# Reading a minibinder interface, one replacement at a time

The target is a co-chaperone DjlA N-terminal domain-containing protein from Hyphomicrobiales, possibly just one domain of it.

Target sequence: MSKPGGFGGMVSKLGALISEKSAVEKVADNPELMAELLLLVRMSFADGSVNPPEAVAFTSILGRELDLDADEAGEVLRFIDDFGYETSSAQAAEMLADLSEDRKREVMAHLAQMARADGSVTEAERVLFHATARRLGLE

Starting minibinder, 93 residues: MKLFEELKEAAEEEGISLLELFELAFDYLEKNLDFYGVFAVLYKLRKFRDSFSDEEREIFAFFERKVRELNRNDADPEDVKEVRAEFRRKFSR

Modelled complex:
């Protein structure tokens, strides 16, 4: 059933758009990185918004892991802000359960870096940090 | 990545309807339980929402809502099959 001026034209435009793999697809294709990023977002803000020091820390981590620039990291952050709350911090930690101990400790270092980005650590951040460490078997 | 590649191929050979696209996404989800791969597709599709017909917006809203629910509930493949059947009943012949 065809629709004049409808989705058929939209799919062609989407096809052109998806001809390049975006930063969002690169992250979504890496479940362990996705899980780490979900935890980083939860560590840094209770309401899902990002302040400038947290954005810098987030961008630094993505630049190291996927060679993403600041604009690409911003797109990933917007994606996580939109969809990341569908996954609890407990679920995200379970996605990381099979990492090596070295990688688990690296994840915890990134969480600590994010929590300190604005110069103070909230009780909620402290609780999340230690809950994650316990779930990863590091405490 | 596999879902993205499958959709890219379908779009490149000829256009597909939103129903066809989401049927491919359900098939992918049932086999892989890769919710964030599907969310990435939804994120891209949202950029074209202003071009959707009213029917397409309804289809999009249903699919997004159900996939979010499946993810929150740690759905297994049978849960995905049930939602896929509901989708077909509501929007397909």
């Amino acid at each position: 059933m065809s629709k004049p001026g409808g989705f058929g034209g939209m799919v062609s435009k989407l096809g052109a758009l998806i001809s390049e793999k975006s930063a969002v697809e690169k992250v979504a294709d890496n479940p362990e990185l996705m899980a780490e990023l979900l935890l980083l977002v939860r560590m840094s803000f209770a309401d899902g918004s990002v302040n400038p020091p947290e954005a810098v820390a987030f961008t630094s981590i993505l630049g190291r892991e996927l060679d993403l620039d600041a604009d690409e990291a911003g797109e990933v952050l917007r994606f996580i802000d939109d969809f990341g709350y569908e996954t609890s911090s407990a679920q995200a930690a379970e996605m990381l359960a099979d990492l090596s101990e070295d990688r688990k400790r690296e994840v915890m270092a990134h969480l600590a870096q994010m929590a300190r980005a604005d110069g103070s650590v909230t009780e909620a951040e402290r609780v999340l940090f230690h809950a994650t460490a316990r779930r990863l078997g590091l405490e | 990545m596999k879902l993205f590649e499958e959709l890219k191929e379908a779009a490149e050979e000829e256009g597909i309807s939103l129903l066809e696209l989401f049927e491919l996404a359900f098939d992918y989800l049932e086999k892989n339980l890769d919710f964030y791969g599907v969310f990435a597709v939804l994120y891209k599709l949202r950029k074209f929402r202003d071009s959707f017909s009213d029917e397409e917006r309804e289809i999009f809203a249903f699919f997004e809502r159900k996939v979010r629910e499946l993810n929150r509930n740690d759905a297994d493949p049978e849960d995905v099959k049930e939602v896929r059947a509901e989708f077909r009943r509501k929007f397909s012949r």

The site on the target is mostly helical. One side offers hydrophobic Met10, Leu14, Leu17 and Ile18. The other offers Phe79 and Phe83, bordered by acidic Glu75, Asp82 and Glu86. Every structure here is a model, and every binding verdict is a prediction drawn from it rather than a measurement.

Each step alters the running best, initially the starting design.

## Step 1: Ile16Phe

Problem: Is the binder with Ile16Phe predicted to be weaker or stronger?

Solution: Neither. In a binder loop, Ile16 only grazes target Phe7 and Val11. The larger ring reaches target Leu14 and Ile18, but packing against target Phe7 and Glu86 is lost elsewhere, perhaps cancelling the gain. The running best stands.

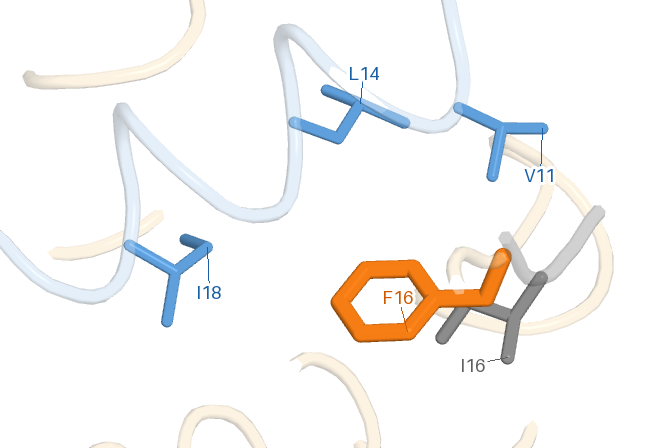
Ile16Phe near target Val11, Leu14 and Ile18, with the old side chain gray, the new one orange and target residues blue. In every panel, a dashed line is a polar contact in that particular model; a bond that most other predictions lack is treated as absent in the text.

## Step 2: Glu55Arg

Problem: What happens to predicted binding when the binder carries Glu55Arg?

Solution: It probably stays level. Neither side chain at this position in binder helix 4 keeps hold of the target, so the reversed charge apparently has little to act on. We keep Glu55.

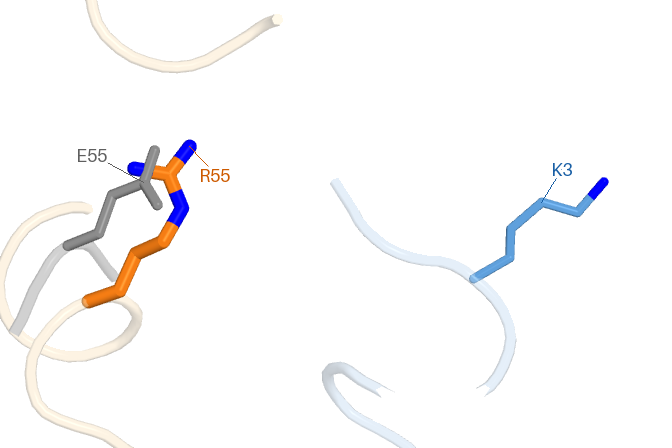
Glu55Arg with target Lys3.

## Step 3: Phe39Ile and Phe48Leu

Problem: Would the Phe39Ile, Phe48Leu variant be expected to outcompete the running best?

Solution: No, it would plausibly lose by a wide margin. In binder helix 3, Phe39 lies against target Phe79, Phe83 and Glu86, and Phe48 against target Met10, Lys13 and Leu17. Smaller aliphatic groups may underfill these spaces, but the variant cannot be placed reliably, and either replacement could be responsible. Both are dropped.

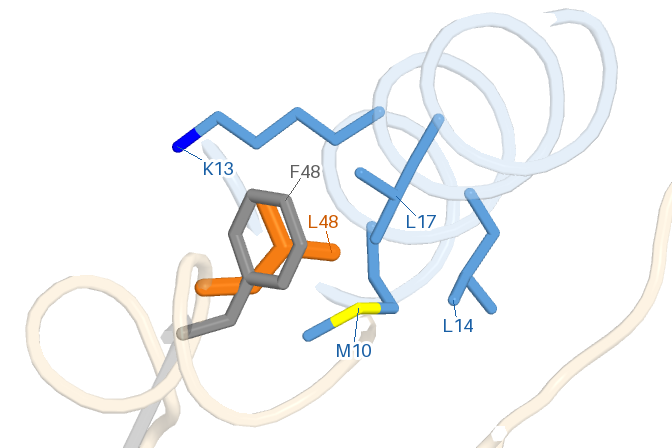
Phe48Leu with target Met10, Lys13, Leu14 and Leu17.

## Step 4: Ala40Tyr and Asn71Leu

Problem: Are Ala40Tyr and Asn71Leu together expected to enhance or reduce affinity?

Solution: They are expected to do neither. Where Ala40 in binder helix 3 hardly reaches, tyrosine covers target Val24, Glu25 and Ala28 and hydrogen-bonds to Ser22. In helix 4, leucine gives up Asn71's hydrogen bonds to target Glu86 and Thr87, instead resting on Glu86 and making a backbone bond to Gln91. Binder Lys44 and Lys47 lose their salt bridges, so gains and losses may balance. Neither replacement is kept.

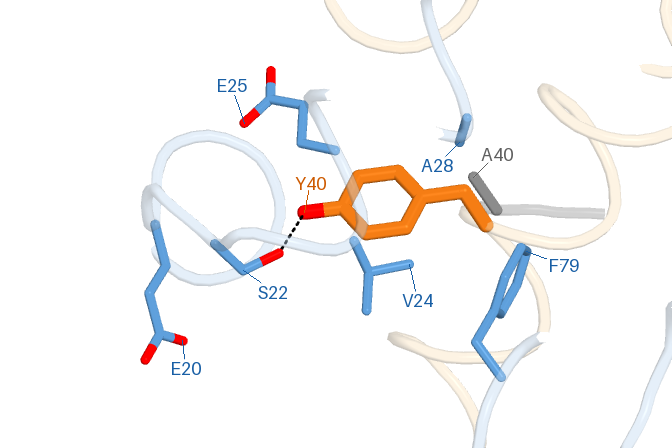
Ala40Tyr with target Ser22, Val24, Glu25 and Ala28.

## Step 5: Leu18Val and Leu45Phe

Problem: Weaker or stronger in the model: the binder with Leu18Val and Leu45Phe?

Solution: Neither. Position 18, in binder helix 2, switches from target Phe7 to Met10. In helix 3, phenylalanine keeps Leu45's contact with target Leu14 and adds Leu17. This greasy patch seems to accept different hydrophobic shapes without rewarding this pair. The running best stands.

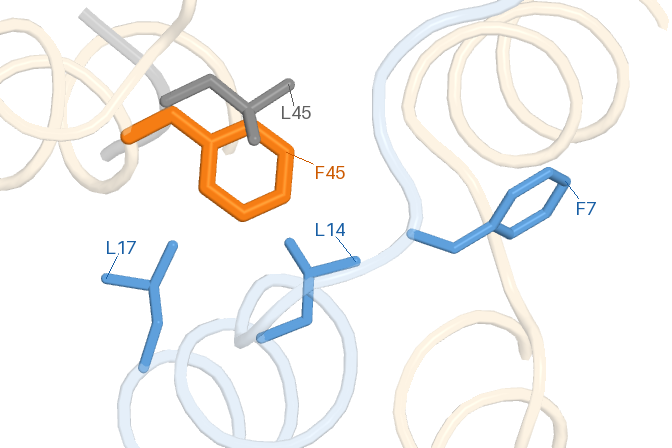
Leu45Phe with target Phe7, Leu14 and Leu17.

## Step 6: Glu56Met and Arg68Tyr

Problem: How does modelled binding respond to Glu56Met with Arg68Tyr?

Solution: It probably deteriorates sharply. Both sit in binder helix 4. Glu56 touches target Phe7 and hydrogen-bonds to its backbone. Arg68 forms salt bridges with target Asp82 and Glu86, bonds to Asp82's backbone and leans on Phe83. Tyrosine cannot supply that positive charge, a possible cause, though no dependable complex emerges and methionine may also contribute. We discard both.

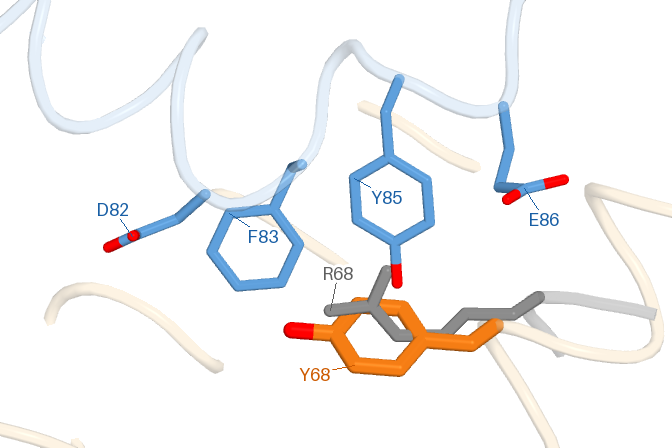
Arg68Tyr with target Asp82, Phe83 and Glu86.

## Step 7: Met1Asn and Phe39Trp

Problem: Would the Met1Asn, Phe39Trp variant be predicted to beat the running best?

Solution: No, it would plausibly fall far behind. The binder's terminal Met1 rests on target Lys21 and Asp29, with a backbone hydrogen bond to the latter. Tryptophan may be too bulky for Phe39's place against target Phe79 and Phe83, but the variant's placement is uncertain and we cannot separate the replacements. Neither carries forward.

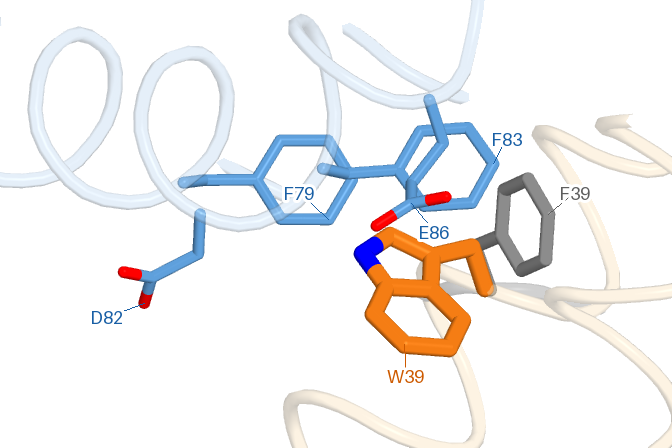
Phe39Trp with target Phe79, Asp82, Phe83 and Glu86.

## Step 8: Phe4Leu

Problem: Is Phe4Leu expected to be affinity-enhancing or affinity-reducing?

Solution: It is expected to be neither. In binder helix 1, leucine preserves Phe4's packing on target Ile18 and Glu25 while losing Lys21. A smaller hydrophobic group seems sufficient, but with no gain, Phe4 stays.

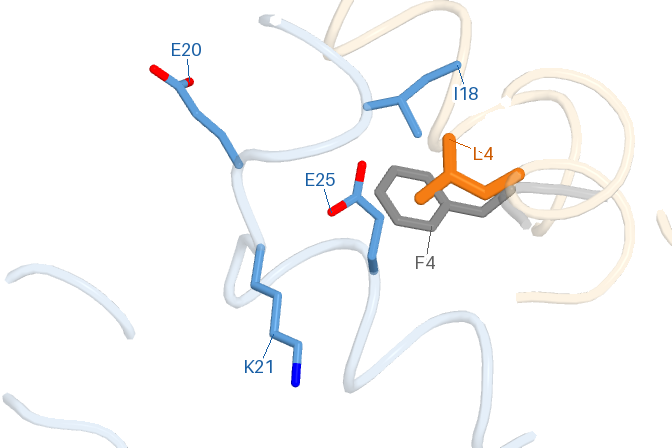
Phe4Leu with target Ile18, Lys21 and Glu25.

## Step 9: Phe39Ser and Arg68Lys

Problem: With Phe39Ser and Arg68Lys, is predicted binding weaker or stronger?

Solution: Weaker. Serine removes the binder ring that meets target Phe79 and Phe83. Lysine keeps the positive charge facing target Asp82 and Glu86 but lacks arginine's broad hydrogen-bonding head. Either could matter, and the model offers no trustworthy arrangement to inspect. Both are set aside.

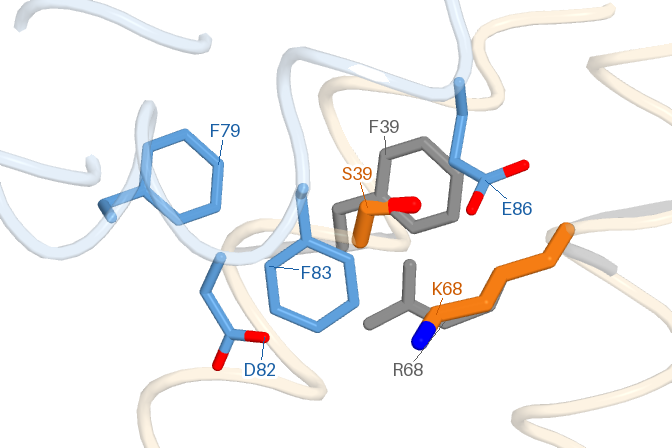
Arg68Lys and Phe39Ser laid onto the earlier design's pose, with target Phe79, Asp82, Phe83 and Glu86.

## Step 10: Lys44Val and Arg68Asn

Problem: What happens to predicted binding when the binder carries Lys44Val and Arg68Asn?

Solution: It probably deteriorates greatly. Lys44, in binder helix 3, pairs with target Glu25, and Arg68 with target Asp82 and Glu86. Short, neutral replacements cannot form these salt bridges, which may explain why no convincing complex appears. This step alone cannot divide the blame, and the running best stands.

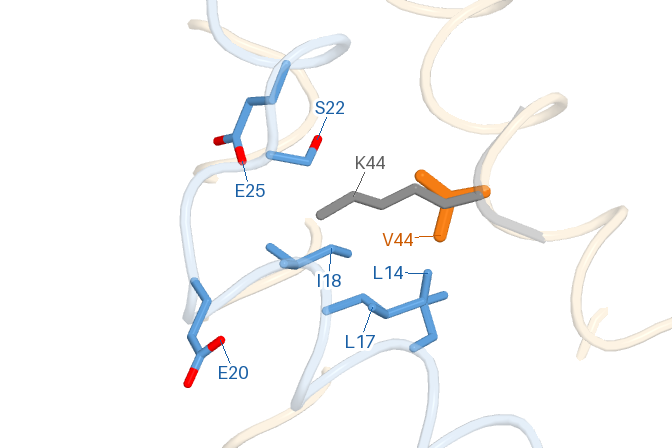
Lys44Val with target Leu17, Ile18 and Glu25.

## Step 11: Ile16Thr

Problem: Would the Ile16Thr variant be expected to outcompete the running best?

Solution: Plausibly not; they look evenly matched. Threonine settles against target Val11, which isoleucine only brushes, and binder Tyr36 picks up target Gly84. With both a ring and a small polar group tolerated, this loop position seems undemanding. Ile16 remains.

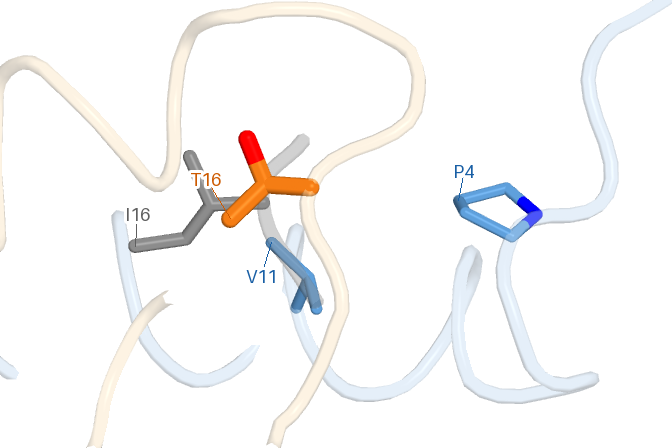
Ile16Thr with target Pro4 and Val11.

## Step 12: Tyr43His and Glu55Arg

Problem: Should we expect Tyr43His with Glu55Arg to enhance or reduce affinity?

Solution: We expect a reduction. Tyr43, in binder helix 3, spans target Val24, Glu75, Phe79 and Phe83, whereas histidine reaches only Val24 and Phe79. Binder Arg55 again finds no lasting partner and is neutral alone in step 2, so the smaller, more polar ring is the likely cause. We keep neither.

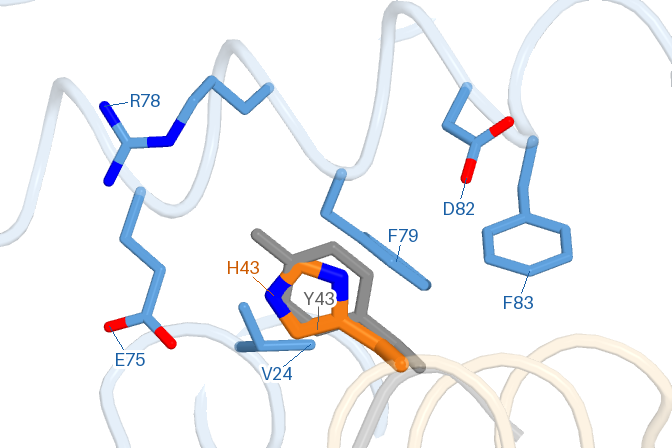
Tyr43His with target Val24, Glu75, Phe79 and Phe83.

## Step 13: Tyr36Phe and Phe48Lys

Problem: Weaker or stronger, by prediction: the binder with Tyr36Phe and Phe48Lys?

Solution: Neither. Without its hydroxyl, position 36 in binder helix 3 still packs on target Met34, Leu38 and Phe79, but loses Phe83 and Thr87, hydrogen bonds included. Lys48 retains only target Leu17 of the old ring's partners. Elsewhere, binder Lys44 gains a bond to target Ile18's backbone, while binder Arg68 loses its salt bridge to Asp82. Opposing effects could be hidden here. The running best stands.

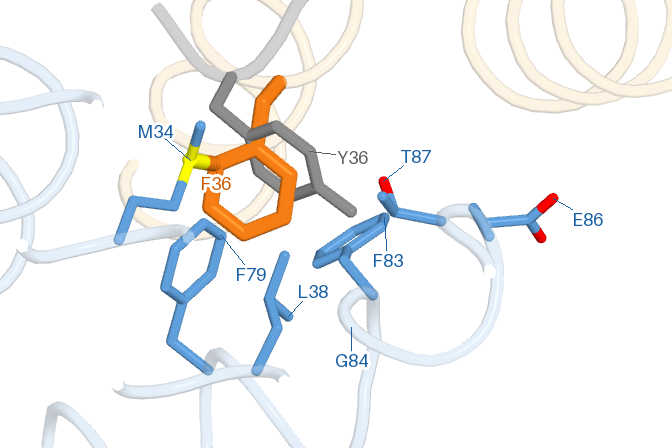
Tyr36Phe with target Met34, Leu38, Phe79, Phe83 and Thr87.

## Step 14: Lys44Val

Problem: What does Lys44Val alone do to modelled binding?

Solution: Binding probably stays level. Valine trades the salt bridge with target Glu25 for packing on Leu17, and binder Lys8 takes over Glu25. This points to Arg68Asn as the likelier cause of step 10's decline. Lys44 stays.

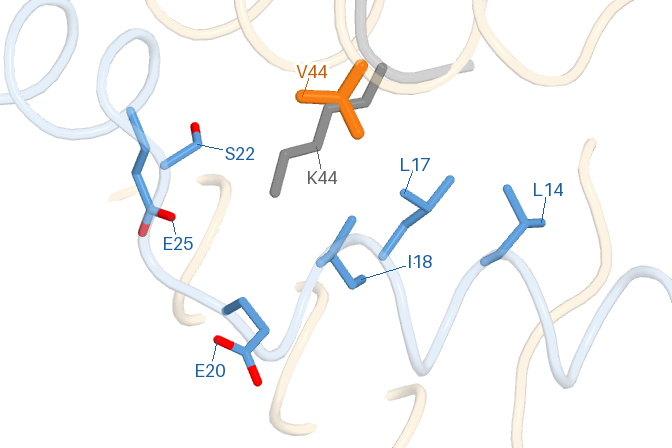
Lys44Val with target Leu14, Leu17, Ile18 and Glu25.

## Step 15: Tyr43Glu

Problem: Would the Tyr43Glu variant be predicted to outcompete the running best?

Solution: No, it would plausibly lose heavily. The binder gives up a ring lying on target Val24, Phe79 and Phe83 and puts a negative charge near target Glu75. Lost packing and repulsion are reasonable inferences, although the variant cannot be positioned with confidence. We retain Tyr43.

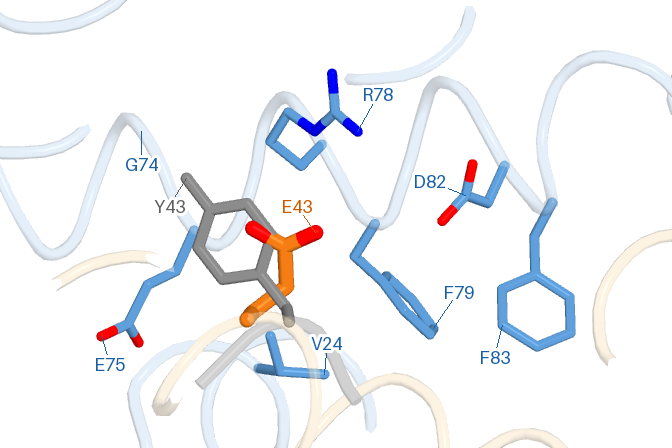
Tyr43Glu with target Val24, Glu75, Phe79 and Phe83.

## Step 16: Phe48Lys and Asn71Arg

Problem: Are Phe48Lys and Asn71Arg together expected to enhance or reduce affinity?

Solution: They are expected to enhance it greatly. Binder Arg71 loses asparagine's bond to target Glu86's backbone but keeps one to Thr87, and stretches along Glu86, Thr87 and Gln91. Binder Lys48 again touches only target Leu17. Binder Lys8 gains a salt bridge to target Glu25 and binder Lys44 a bond to Ile18's backbone, while packing on target Phe7 is lost.

Arginine's reach and added positive charge near an acidic surface may help, but neither replacement is tested alone, so the credit belongs to the pair. This becomes the running best.

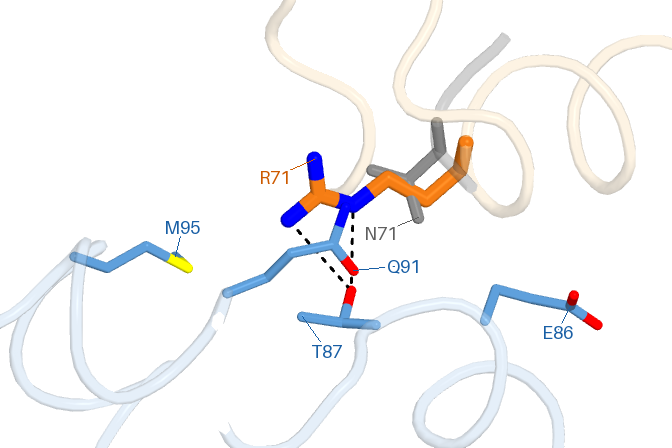
Asn71Arg with target Glu86, Thr87, Gln91 and Met95.

## Step 17: Ala11Ser and Arg46Ser

Problem: Is the binder with Ala11Ser and Arg46Ser predicted to be weaker or stronger?

Solution: Neither. Position 11, in binder helix 1, skims target Gly15 either way. In helix 3, serine forfeits Arg46's salt bridge with target Asp82, while binder Ile16 gains a backbone bond to target Val11. That bridge seems dispensable in this setting. Neither replacement is kept.

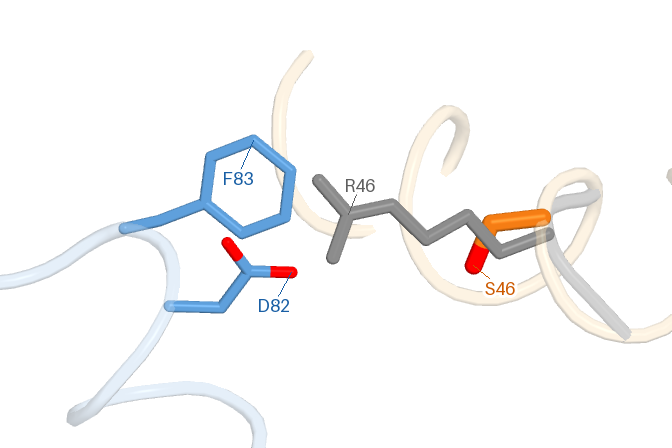
Arg46Ser with target Asp82 and Phe83.

## Step 18: Gly37Pro

Problem: What happens to predicted binding when the binder carries Gly37Pro?

Solution: It probably improves. Glycine, early in binder helix 3, just brushes target Ala28, and proline only lightly meets Ala28 and Asp29. Binder Tyr36 gains packing on Ala28, while binder Lys44 loses its bond to target Ile18's backbone. These contacts hardly explain the gain; proline may stiffen the helix's start and steady Tyr36. This becomes the running best.

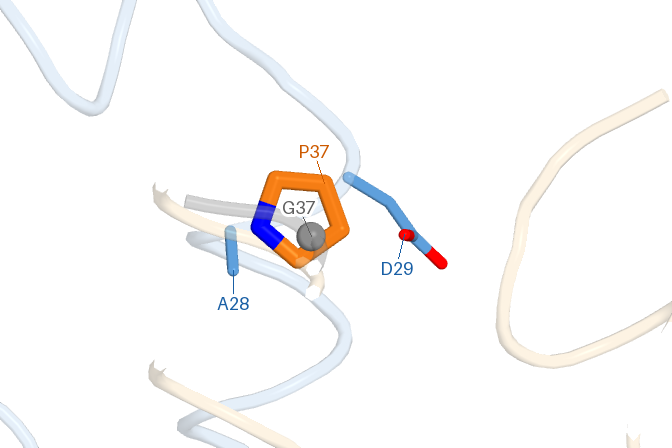
Gly37Pro with target Ala28 and Asp29.

## The resulting design

The overall best carries Gly37Pro, Phe48Lys and Asn71Arg. It is predicted to bind far better than the starting design, with a confidently modelled interface.

Final sequence: MKLFEELKEAAEEEGISLLELFELAFDYLEKNLDFYPVFAVLYKLRKKRDSFSDEEREIFAFFERKVRELRRNDADPEDVKEVRAEFRRKFSR

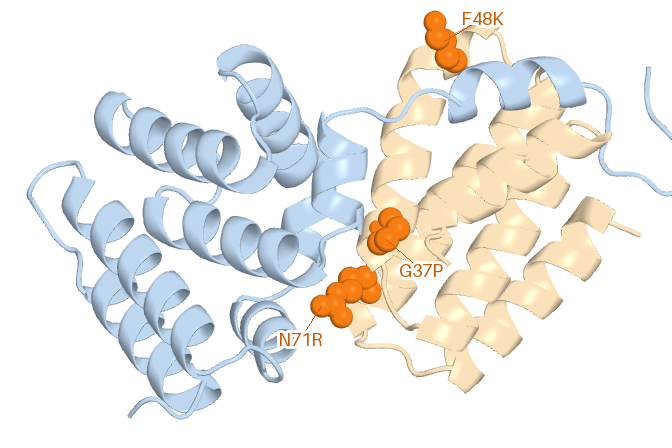
The whole final complex, target pale blue and binder pale orange, with side chains that differ from the start as orange spheres.

## What this target wants from a binder

The predictions favor aromatic rings from binder Tyr36, Phe39 and Tyr43 against target Phe79 and Phe83. The evidence is clearest for Tyr43. Every variant altering Phe39 also fares worse, though each has a second replacement, and Tyr36 can lose its hydroxyl, at least alongside Lys48.

Beside these rings, they favor long, positive side chains: binder Arg68 at target Asp82 and Glu86, and binder Arg71 along Glu86, Thr87 and Gln91, introduced together with Lys48. The case for Arg68 likewise rests on paired replacements. Rigid proline is preferred to glycine at binder position 37.

Binder positions 4, 16, 18 and 45, facing the target's other hydrophobic patch, appear more forgiving, as do the salt bridges from binder Lys44 and Arg46. Extra contacts alone bring no assured gain. The predictions argue against shrinking or acidifying binder position 43, resizing Phe39, or giving up Arg68.